# Reading a minibinder's interface with Cmr5

The target, CRISPR type III-B/RAMP module-associated protein Cmr5: MNNTTTMKGIEQGRAKFAYKCAKKGSEIEKKEYKSYVSYVKKIPMLIKTNGLGVTFAFIKSKSSNDKSKAGYAYHLLYNQTKEWLKKDDKNLIHMNESDDLVEKMISLNSQEYRAVTIEVLAFFNWLRRFAEGLIEGEEER

The starting minibinder, 93 residues long: GEDFEEEIQDLILEVVIELFEVLDENGRPKEAEGHIKRFLFRFYDAEKDGEDLDYLIKLFERLIRKVAKFLEELKRDGNEDDDDFVEFIRIFI

The predicted pose of the binder on its target:
Amino acid sequence: MNNTTTMKGIEQGRAKFAYKCAKKGSEIEKKEYKSYVSYVKKIPMLIKTNGLGVTFAFIKSKSSNDKSKAGYAYHLLYNQTKEWLKKDDKNLIHMNESDDLVEKMISLNSQEYRAVTIEVLAFFNWLRRFAEGLIEGEEER
Amino acid sequence: GEDFEEEIQDLILEVVIELFEVLDENGRPKEAEGHIKRFLFRFYDAEKDGEDLDYLIKLFERLIRKVAKFLEELKRDGNEDDDDFVEFIRIFI
Repeated sequence: MNNTTTMKGIEQGRAKFAYKCAKKGSEIEKKEYKSYVSYVKKIPMLIKTNGLGVTFAFIKSKSSNDKSKAGYAYHLLYNQTKEWLKKDDKNLIHMNESDDLVEKMISLNSQEYRAVTIEVLAFFNWLRRFAEGLIEGEEER
Repeated sequence: GEDFEEEIQDLILEVVIELFEVLDENGRPKEAEGHIKRFLFRFYDAEKDGEDLDYLIKLFERLIRKVAKFLEELKRDGNEDDDDFVEFIRIFI
């Protein structure tokens, strides 16, 4: 019996979802997709320096649901992170559609908080990788 | 048909993910990573333009050859963990 390891299957699911997210990020307005790439590169450092909850509170405060305005890239990343955490088979955080991501993050105990932090960092590593490929590849010419 | 094309595109993405993971394990040389990123850009761009599957497969074959060349150099430097992956890649060529 040849089964994919749990770590391998988790990594594949994370990477595939991040690819779909980066594709959507590459389809927003040109001004905003450059911001999307920049934020994806910076958010992991903000998480490591300031913590998960503070970082996502900042992201939410900068978010705009208007596709034509500054802050739409933050809005998209906030929601993409929420959707990944809802879909992740590890069930690190219990969250339904009406829940606020930041409120759920800050309500976690220490062990849960650390696990969610590790997962979000892993997600953003793939997201950065794909966003750089899909959006900045042309710029390297 | 269309289900067949989607399955091949999914397989290509799965291999691309595997290639990134191999690079993570082996020091992530910029040149090899650059080939994967350039492929992703061309692959996504060709997919949006509705290019046929044969063109997408040729782009993928070029990526695999370039990465395989890199992995052959790792093998010569004594990295045994990559032997199975290099053999797997040669099956696609």

The site is a largely helical surface of the target. Its Tyr19, Trp126, Phe130 and Leu134 offer nonpolar patches among charged residues such as Lys8, Lys16, Arg129, Glu132 and Glu138. The binder meets it mainly through helices 1 and 2.

Every structure and binding outcome here is an in silico prediction, not a measurement. Each mutant is built on and compared with the template, meaning the best design so far. Substitutions are always in the binder.

## Helix 1 and the far end of helix 2

Q: Does Leu13→Lys + Asp24→Gln + Arg28→Asp strengthen binding?

A: No, predicted binding gets weaker. In the template, Leu13 rests on the target's Tyr19 and Phe130, Asp24 forms a salt bridge with its Arg129, and loop residue Arg28 lies near that same positive charge. The mutant has no reliable pose. Placing a charge against aromatic rings and removing a salt bridge may outweigh any relief from repulsion.

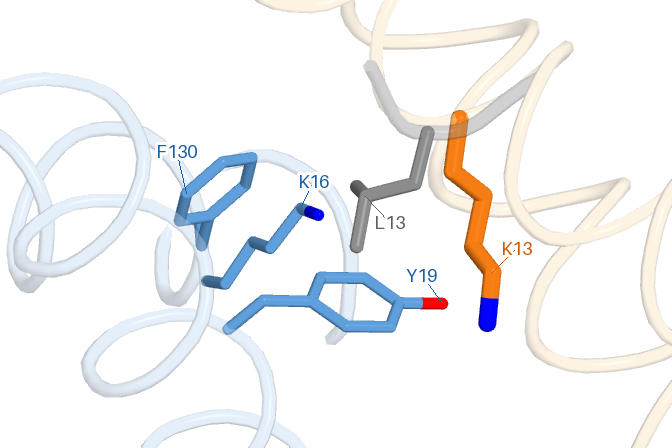
Leu13→Lys, overlaid on the earlier pose near target Lys16, Tyr19 and Phe130, with the old side chain gray, the new one orange and target residues blue. Dashes in these pictures mark polar contacts in a single prediction; the text follows the consensus of the predictions, so the two can differ.

Q: Is complex formation favoured or disfavoured by Glu18→Arg + Tyr44→Ala + Glu47→Arg?

A: Disfavoured, the model predicts, and the mutant's placement is uncertain. Glu18 on helix 1 pairs with target Lys8. On helix 2, Tyr44 touches target Lys23, Glu27 and Leu134, while Glu47 grazes Lys23. Both new arginines could face repelling lysines, though no substitution is isolated.

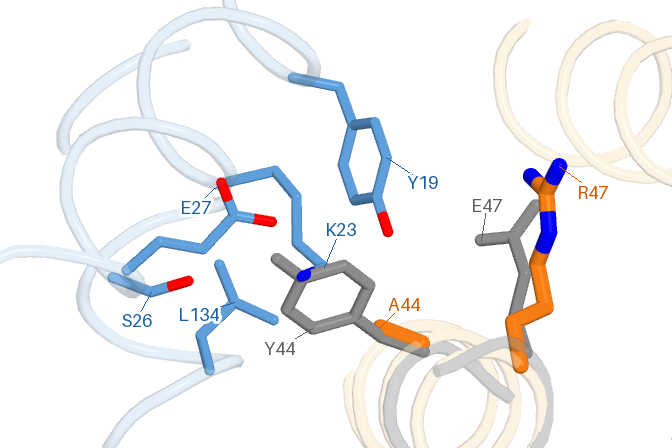
Tyr44→Ala + Glu47→Arg near target Lys23, Glu27 and Leu134.

Q: Does Tyr44→Lys weaken or strengthen the association?

A: It greatly strengthens the predicted association, and this mutant becomes the template. Lysine gives up tyrosine's packing on target Lys23 and hydrogen bond to Glu27 but still lies against Leu134. The binder's Leu40 also gains contact with target Gly133. Perhaps a slim, flexible chain lets helix 2 settle better than a ring does.

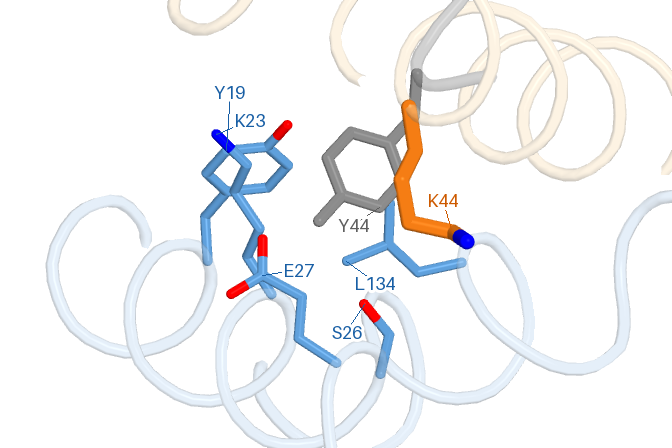
Tyr44→Lys beside target Lys23, Glu27 and Leu134.

Q: Is Arg42→Phe something I'd regret ordering?

A: Probably, since predicted binding gets much worse. Arg42 on helix 2 makes a salt bridge with target Glu138. Phenylalanine cannot pair with a carboxylate, which may explain why no dependable pose emerges.

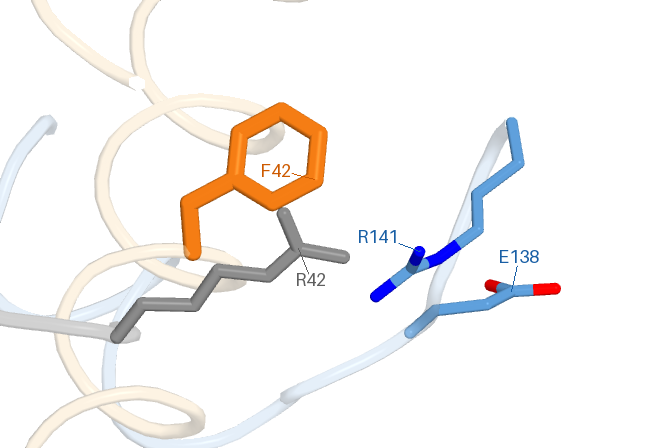
Arg42→Phe near target Glu138 and Arg141.

## Along helix 1

Q: Does Val22→Ala give better affinity than the template has?

A: No, predicted affinity is far poorer, with no convincing pose. Val22 has no lasting contact with the target, so contacts do not explain this. Its bulk may support the binder's own fold.

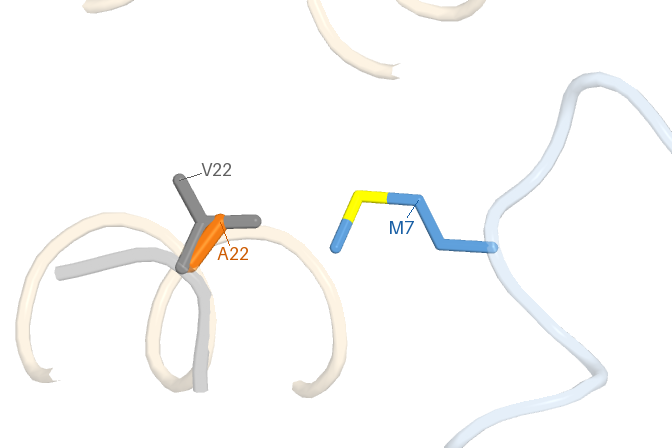
Val22→Ala, overlaid on the earlier pose, with target Met7.

Q: Does Glu14→Asp + Val15→Glu + Phe20→Leu + Phe88→Val strengthen binding?

A: No, modelled binding is much weaker and the pose is unresolved. In the template, Glu14 pairs with target Lys16, and Phe20 lies against target Trp126 and Arg129. Val15 and helix 4's Phe88 make no steady target contact. Either the interface or the fold could be suffering.

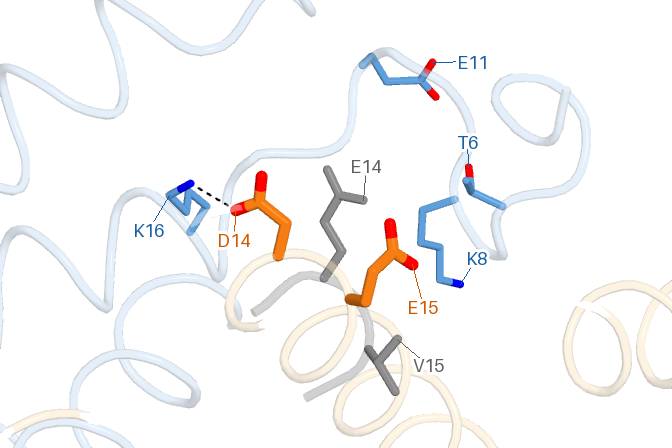
Glu14→Asp + Val15→Glu near target Lys8, Glu11 and Lys16.

Q: Is complex formation favoured or disfavoured by Glu14→Gln + Val22→Leu + Arg38→Lys?

A: Neither; it is predicted to be about the same, so the template stays. Gln14 loses the salt bridge and only brushes target Gln12 and Lys16. Leu22, like valine, stays off the target. On helix 2, Lys38 trades arginine's packing on target Arg141 for a glancing touch of Glu138. The lost contacts seem dispensable, unless the effects cancel.

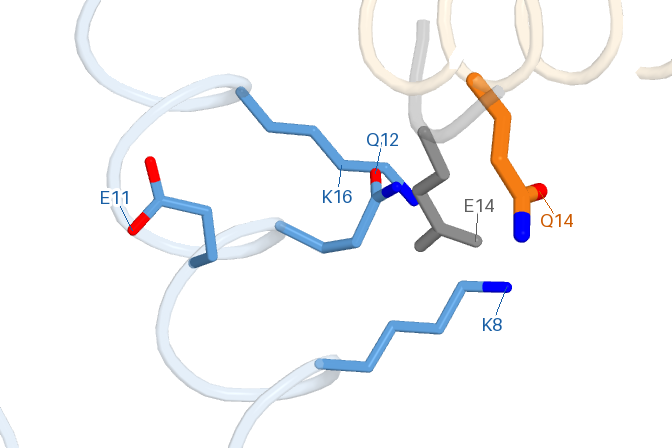
Glu14→Gln near target Gln12 and Lys16.

Q: Does Glu18→Asp weaken or strengthen the association?

A: It sharply weakens the predicted association, leaving no trustworthy pose. Glu18 rests against target Lys8 in this template. Aspartate keeps the charge but is one carbon shorter and less suited to helices, so reach or helix stability may matter.

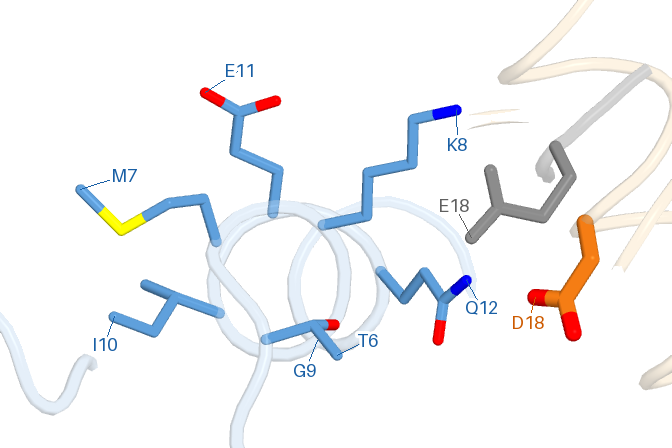
Glu18→Asp near target Lys8, Glu11 and Gln12.

## Facing the target's Trp126 to Glu138 stretch

Q: Is Lys37→Met something I'd regret ordering?

A: Probably; predicted binding falls steeply and the model cannot place the binder with confidence. Lys37 on helix 2 lies over target Glu132 and Gly133, forming a salt bridge with the glutamate. Methionine is similar in size but uncharged, suggesting that the positive charge is valuable despite target Arg128 nearby.

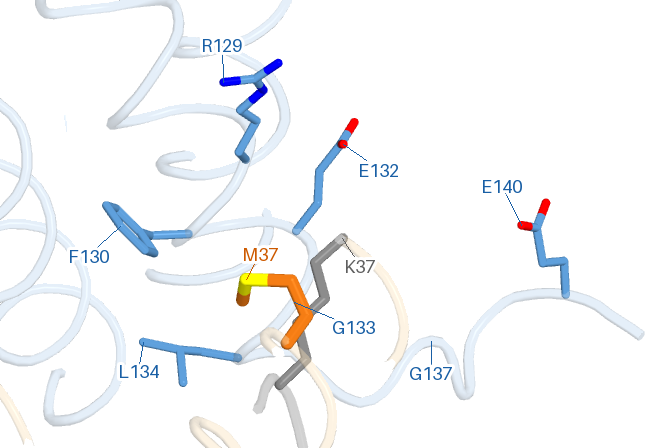
Lys37→Met near target Glu132 and Gly133.

Q: Does Phe20→Met + Glu21→Met + Asp45→Glu give better affinity than the template has?

A: Yes, predicted affinity is better, and all three carry forward. Met20 keeps phenylalanine's contacts with target Trp126 and Arg129 and adds Phe130. Met21 keeps Trp126 and also reaches target Lys8 and Glu11. Position 45 stays off the target.

Elsewhere, the binder's Ile17 shifts from Trp126 to Phe130, its Leu13 leaves Phe130, and its Glu33 pairs with Arg129. Flexible, nonpolar methionines plausibly mould to this aromatic patch, but the credit belongs to the set.

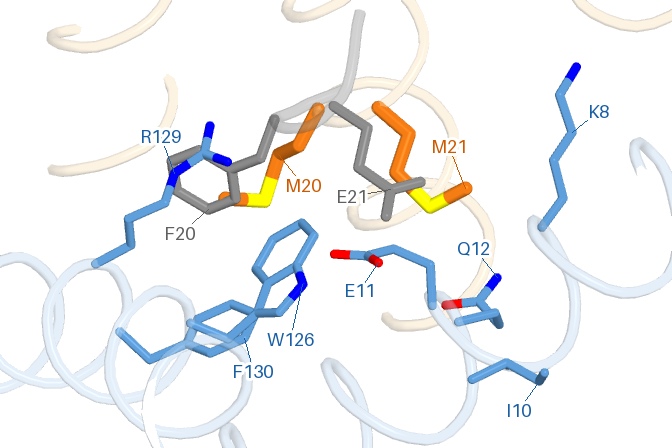
Phe20→Met + Glu21→Met near target Lys8, Glu11, Trp126, Arg129 and Phe130.

Q: Does Phe41→Gly strengthen binding?

A: No, computed binding gets far weaker. Phe41 on helix 2 covers target Leu134, Gly137 and Glu138, whereas glycine holds no steady contact. The binder's Met20 also loses target Phe130, and its Lys37 loses Gly133. New contacts, including binder Ile36 on Phe130, do not compensate. The ring appears to anchor a helix that glycine may also loosen.

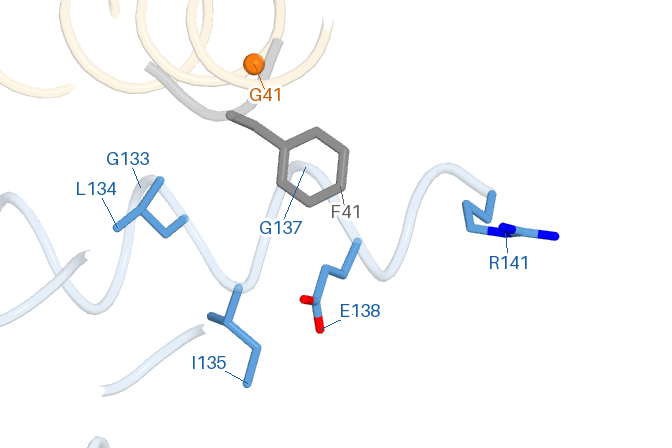
Phe41→Gly near target Leu134, Gly137 and Glu138.

## The rim and helix 2

Q: Is complex formation favoured or disfavoured by Gly34→Lys + Glu51→Lys + Asp81→Glu + Asp82→Ile?

A: Favoured in the prediction, making this mutant the template. None of the four original residues steadily touches the target. Now Glu81 on helix 4 forms a salt bridge with target Lys8, and Lys34 on helix 2 skims target Glu140. Loop residue Lys51 and helix 4's Ile82 stay clear. The binder's Phe41 gains target Ile135, and its Arg42 pairs with Glu138 again. Glutamate's longer reach and a helix freed of glycine could both contribute.

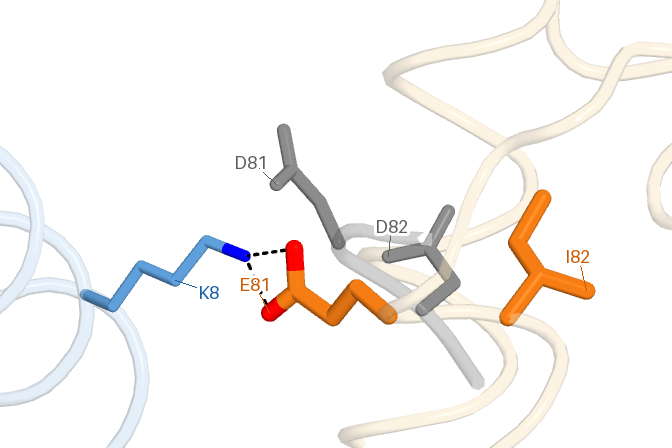
Asp81→Glu + Asp82→Ile with target Lys8.

Q: Does Glu25→Trp + Lys37→Glu + Phe41→Tyr + Glu81→Trp weaken or strengthen the association?

A: It weakens the predicted association severely, and no credible pose remains. In the template, Glu25 on helix 1 grazes target Lys8, Glu81 pairs with that lysine, and Phe41 covers target Ile135, Gly137 and Glu138. Reversing Lys37's charge would set an acid against target Glu132. That fits the Lys37→Met result, although the added bulk elsewhere may also hurt.

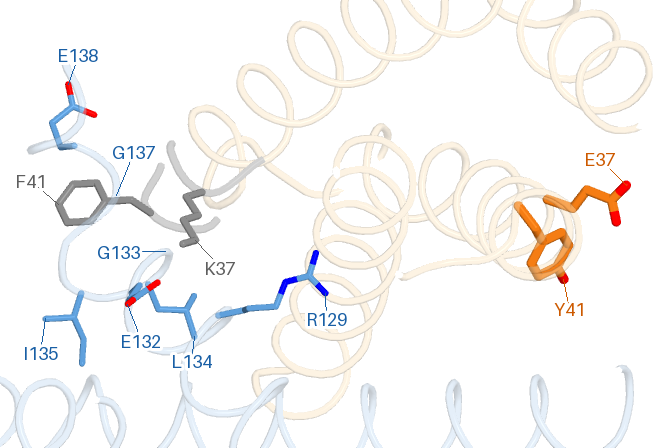
Phe41→Tyr + Lys37→Glu, overlaid on the earlier pose, near target Glu132, Gly133, Ile135 and Glu138.

Q: Is Glu14→Ala something I'd regret ordering?

A: Not really; expected binding is about unchanged, and the template stays. Alanine gives up both the packing and the salt bridge with target Lys16. As the glutamine mutant hinted, this pair seems to contribute little, perhaps because water competes for its charges.

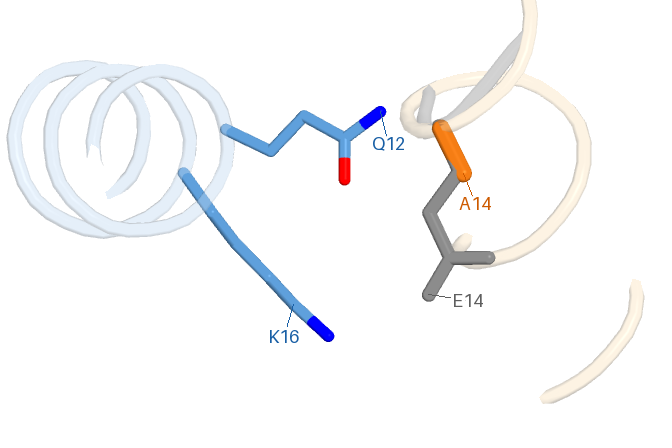
Glu14→Ala near target Gln12 and Lys16.

Q: Does Asn26→His give better affinity than the template has?

A: No, predicted affinity is about equal, so Asn26 stays. Neither side chain at this helix 1 position engages the target steadily, consistent with a neutral swap.

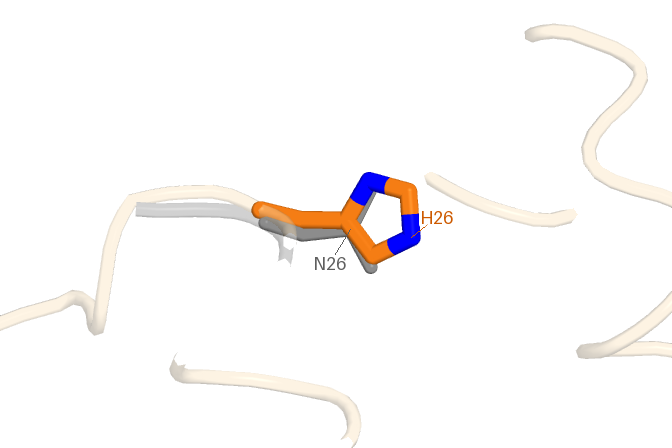
Asn26→His, with no target residue close enough to draw.

Q: Does Glu25→Asp + Lys34→Gln + Phe41→Leu + Arg42→His strengthen binding?

A: No, modelled binding gets weaker. Asp25 and Gln34 lose light touches on target Lys8 and Glu140. Leu41 still packs, but lacks Phe41's contact with target Ile135 and backbone hydrogen bond to Gly133. His42 merely brushes target Glu138, with no salt bridge. A new pair between binder Asp10 and target Lys16 does not rescue the mutant. Earlier single substitutions make positions 41 and 42 the likeliest causes.

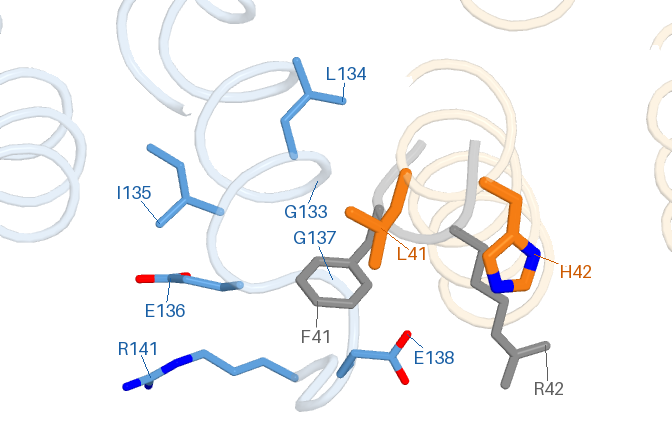
Phe41→Leu + Arg42→His near target Gly133, Leu134, Ile135 and Glu138.

## What Cmr5 wants from a binder

The best design carries Phe20→Met + Glu21→Met + Gly34→Lys + Tyr44→Lys + Asp45→Glu + Glu51→Lys + Asp81→Glu + Asp82→Ile. It is predicted to bind far better than the start, with a confidently modelled interface.

Its sequence: GEDFEEEIQDLILEVVIELMMVLDENGRPKEAEKHIKRFLFRFKEAEKDGKDLDYLIKLFERLIRKVAKFLEELKRDGNEEIDDFVEFIRIFI

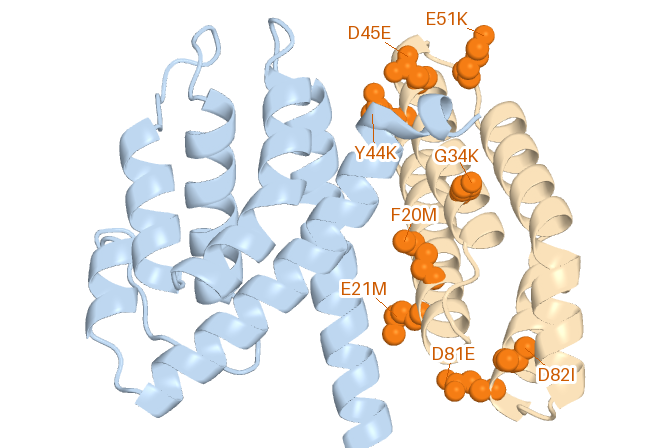
The final complex, with the target pale blue, the binder pale orange and side chains that differ from the start as orange spheres.

On helix 1, the predictions favour nonpolar side chains: Leu13 against target Tyr19, and Ile17, Met20 and Met21 around target Trp126 and Phe130. The methionines are supported only as part of a group.

On helix 2, they favour Leu40 over target Phe130 and Gly133, the ring of Phe41 across target Ile135, Gly137 and Glu138, and lysine over tyrosine at position 44. Positive charges belong at positions 37 and 42, facing target Glu132 and Glu138. Binder acids complete the modelled rim: Asp24 and Glu33 with target Arg129, Glu47 with Lys23, and Glu81 with Lys8.

Positions 14 and 26 look tolerant. The predictions argue against removing the charge at 37 or 42, stripping the side chain from 41, shortening Glu18, or shrinking Val22, even though that valine makes no steady contact with the target.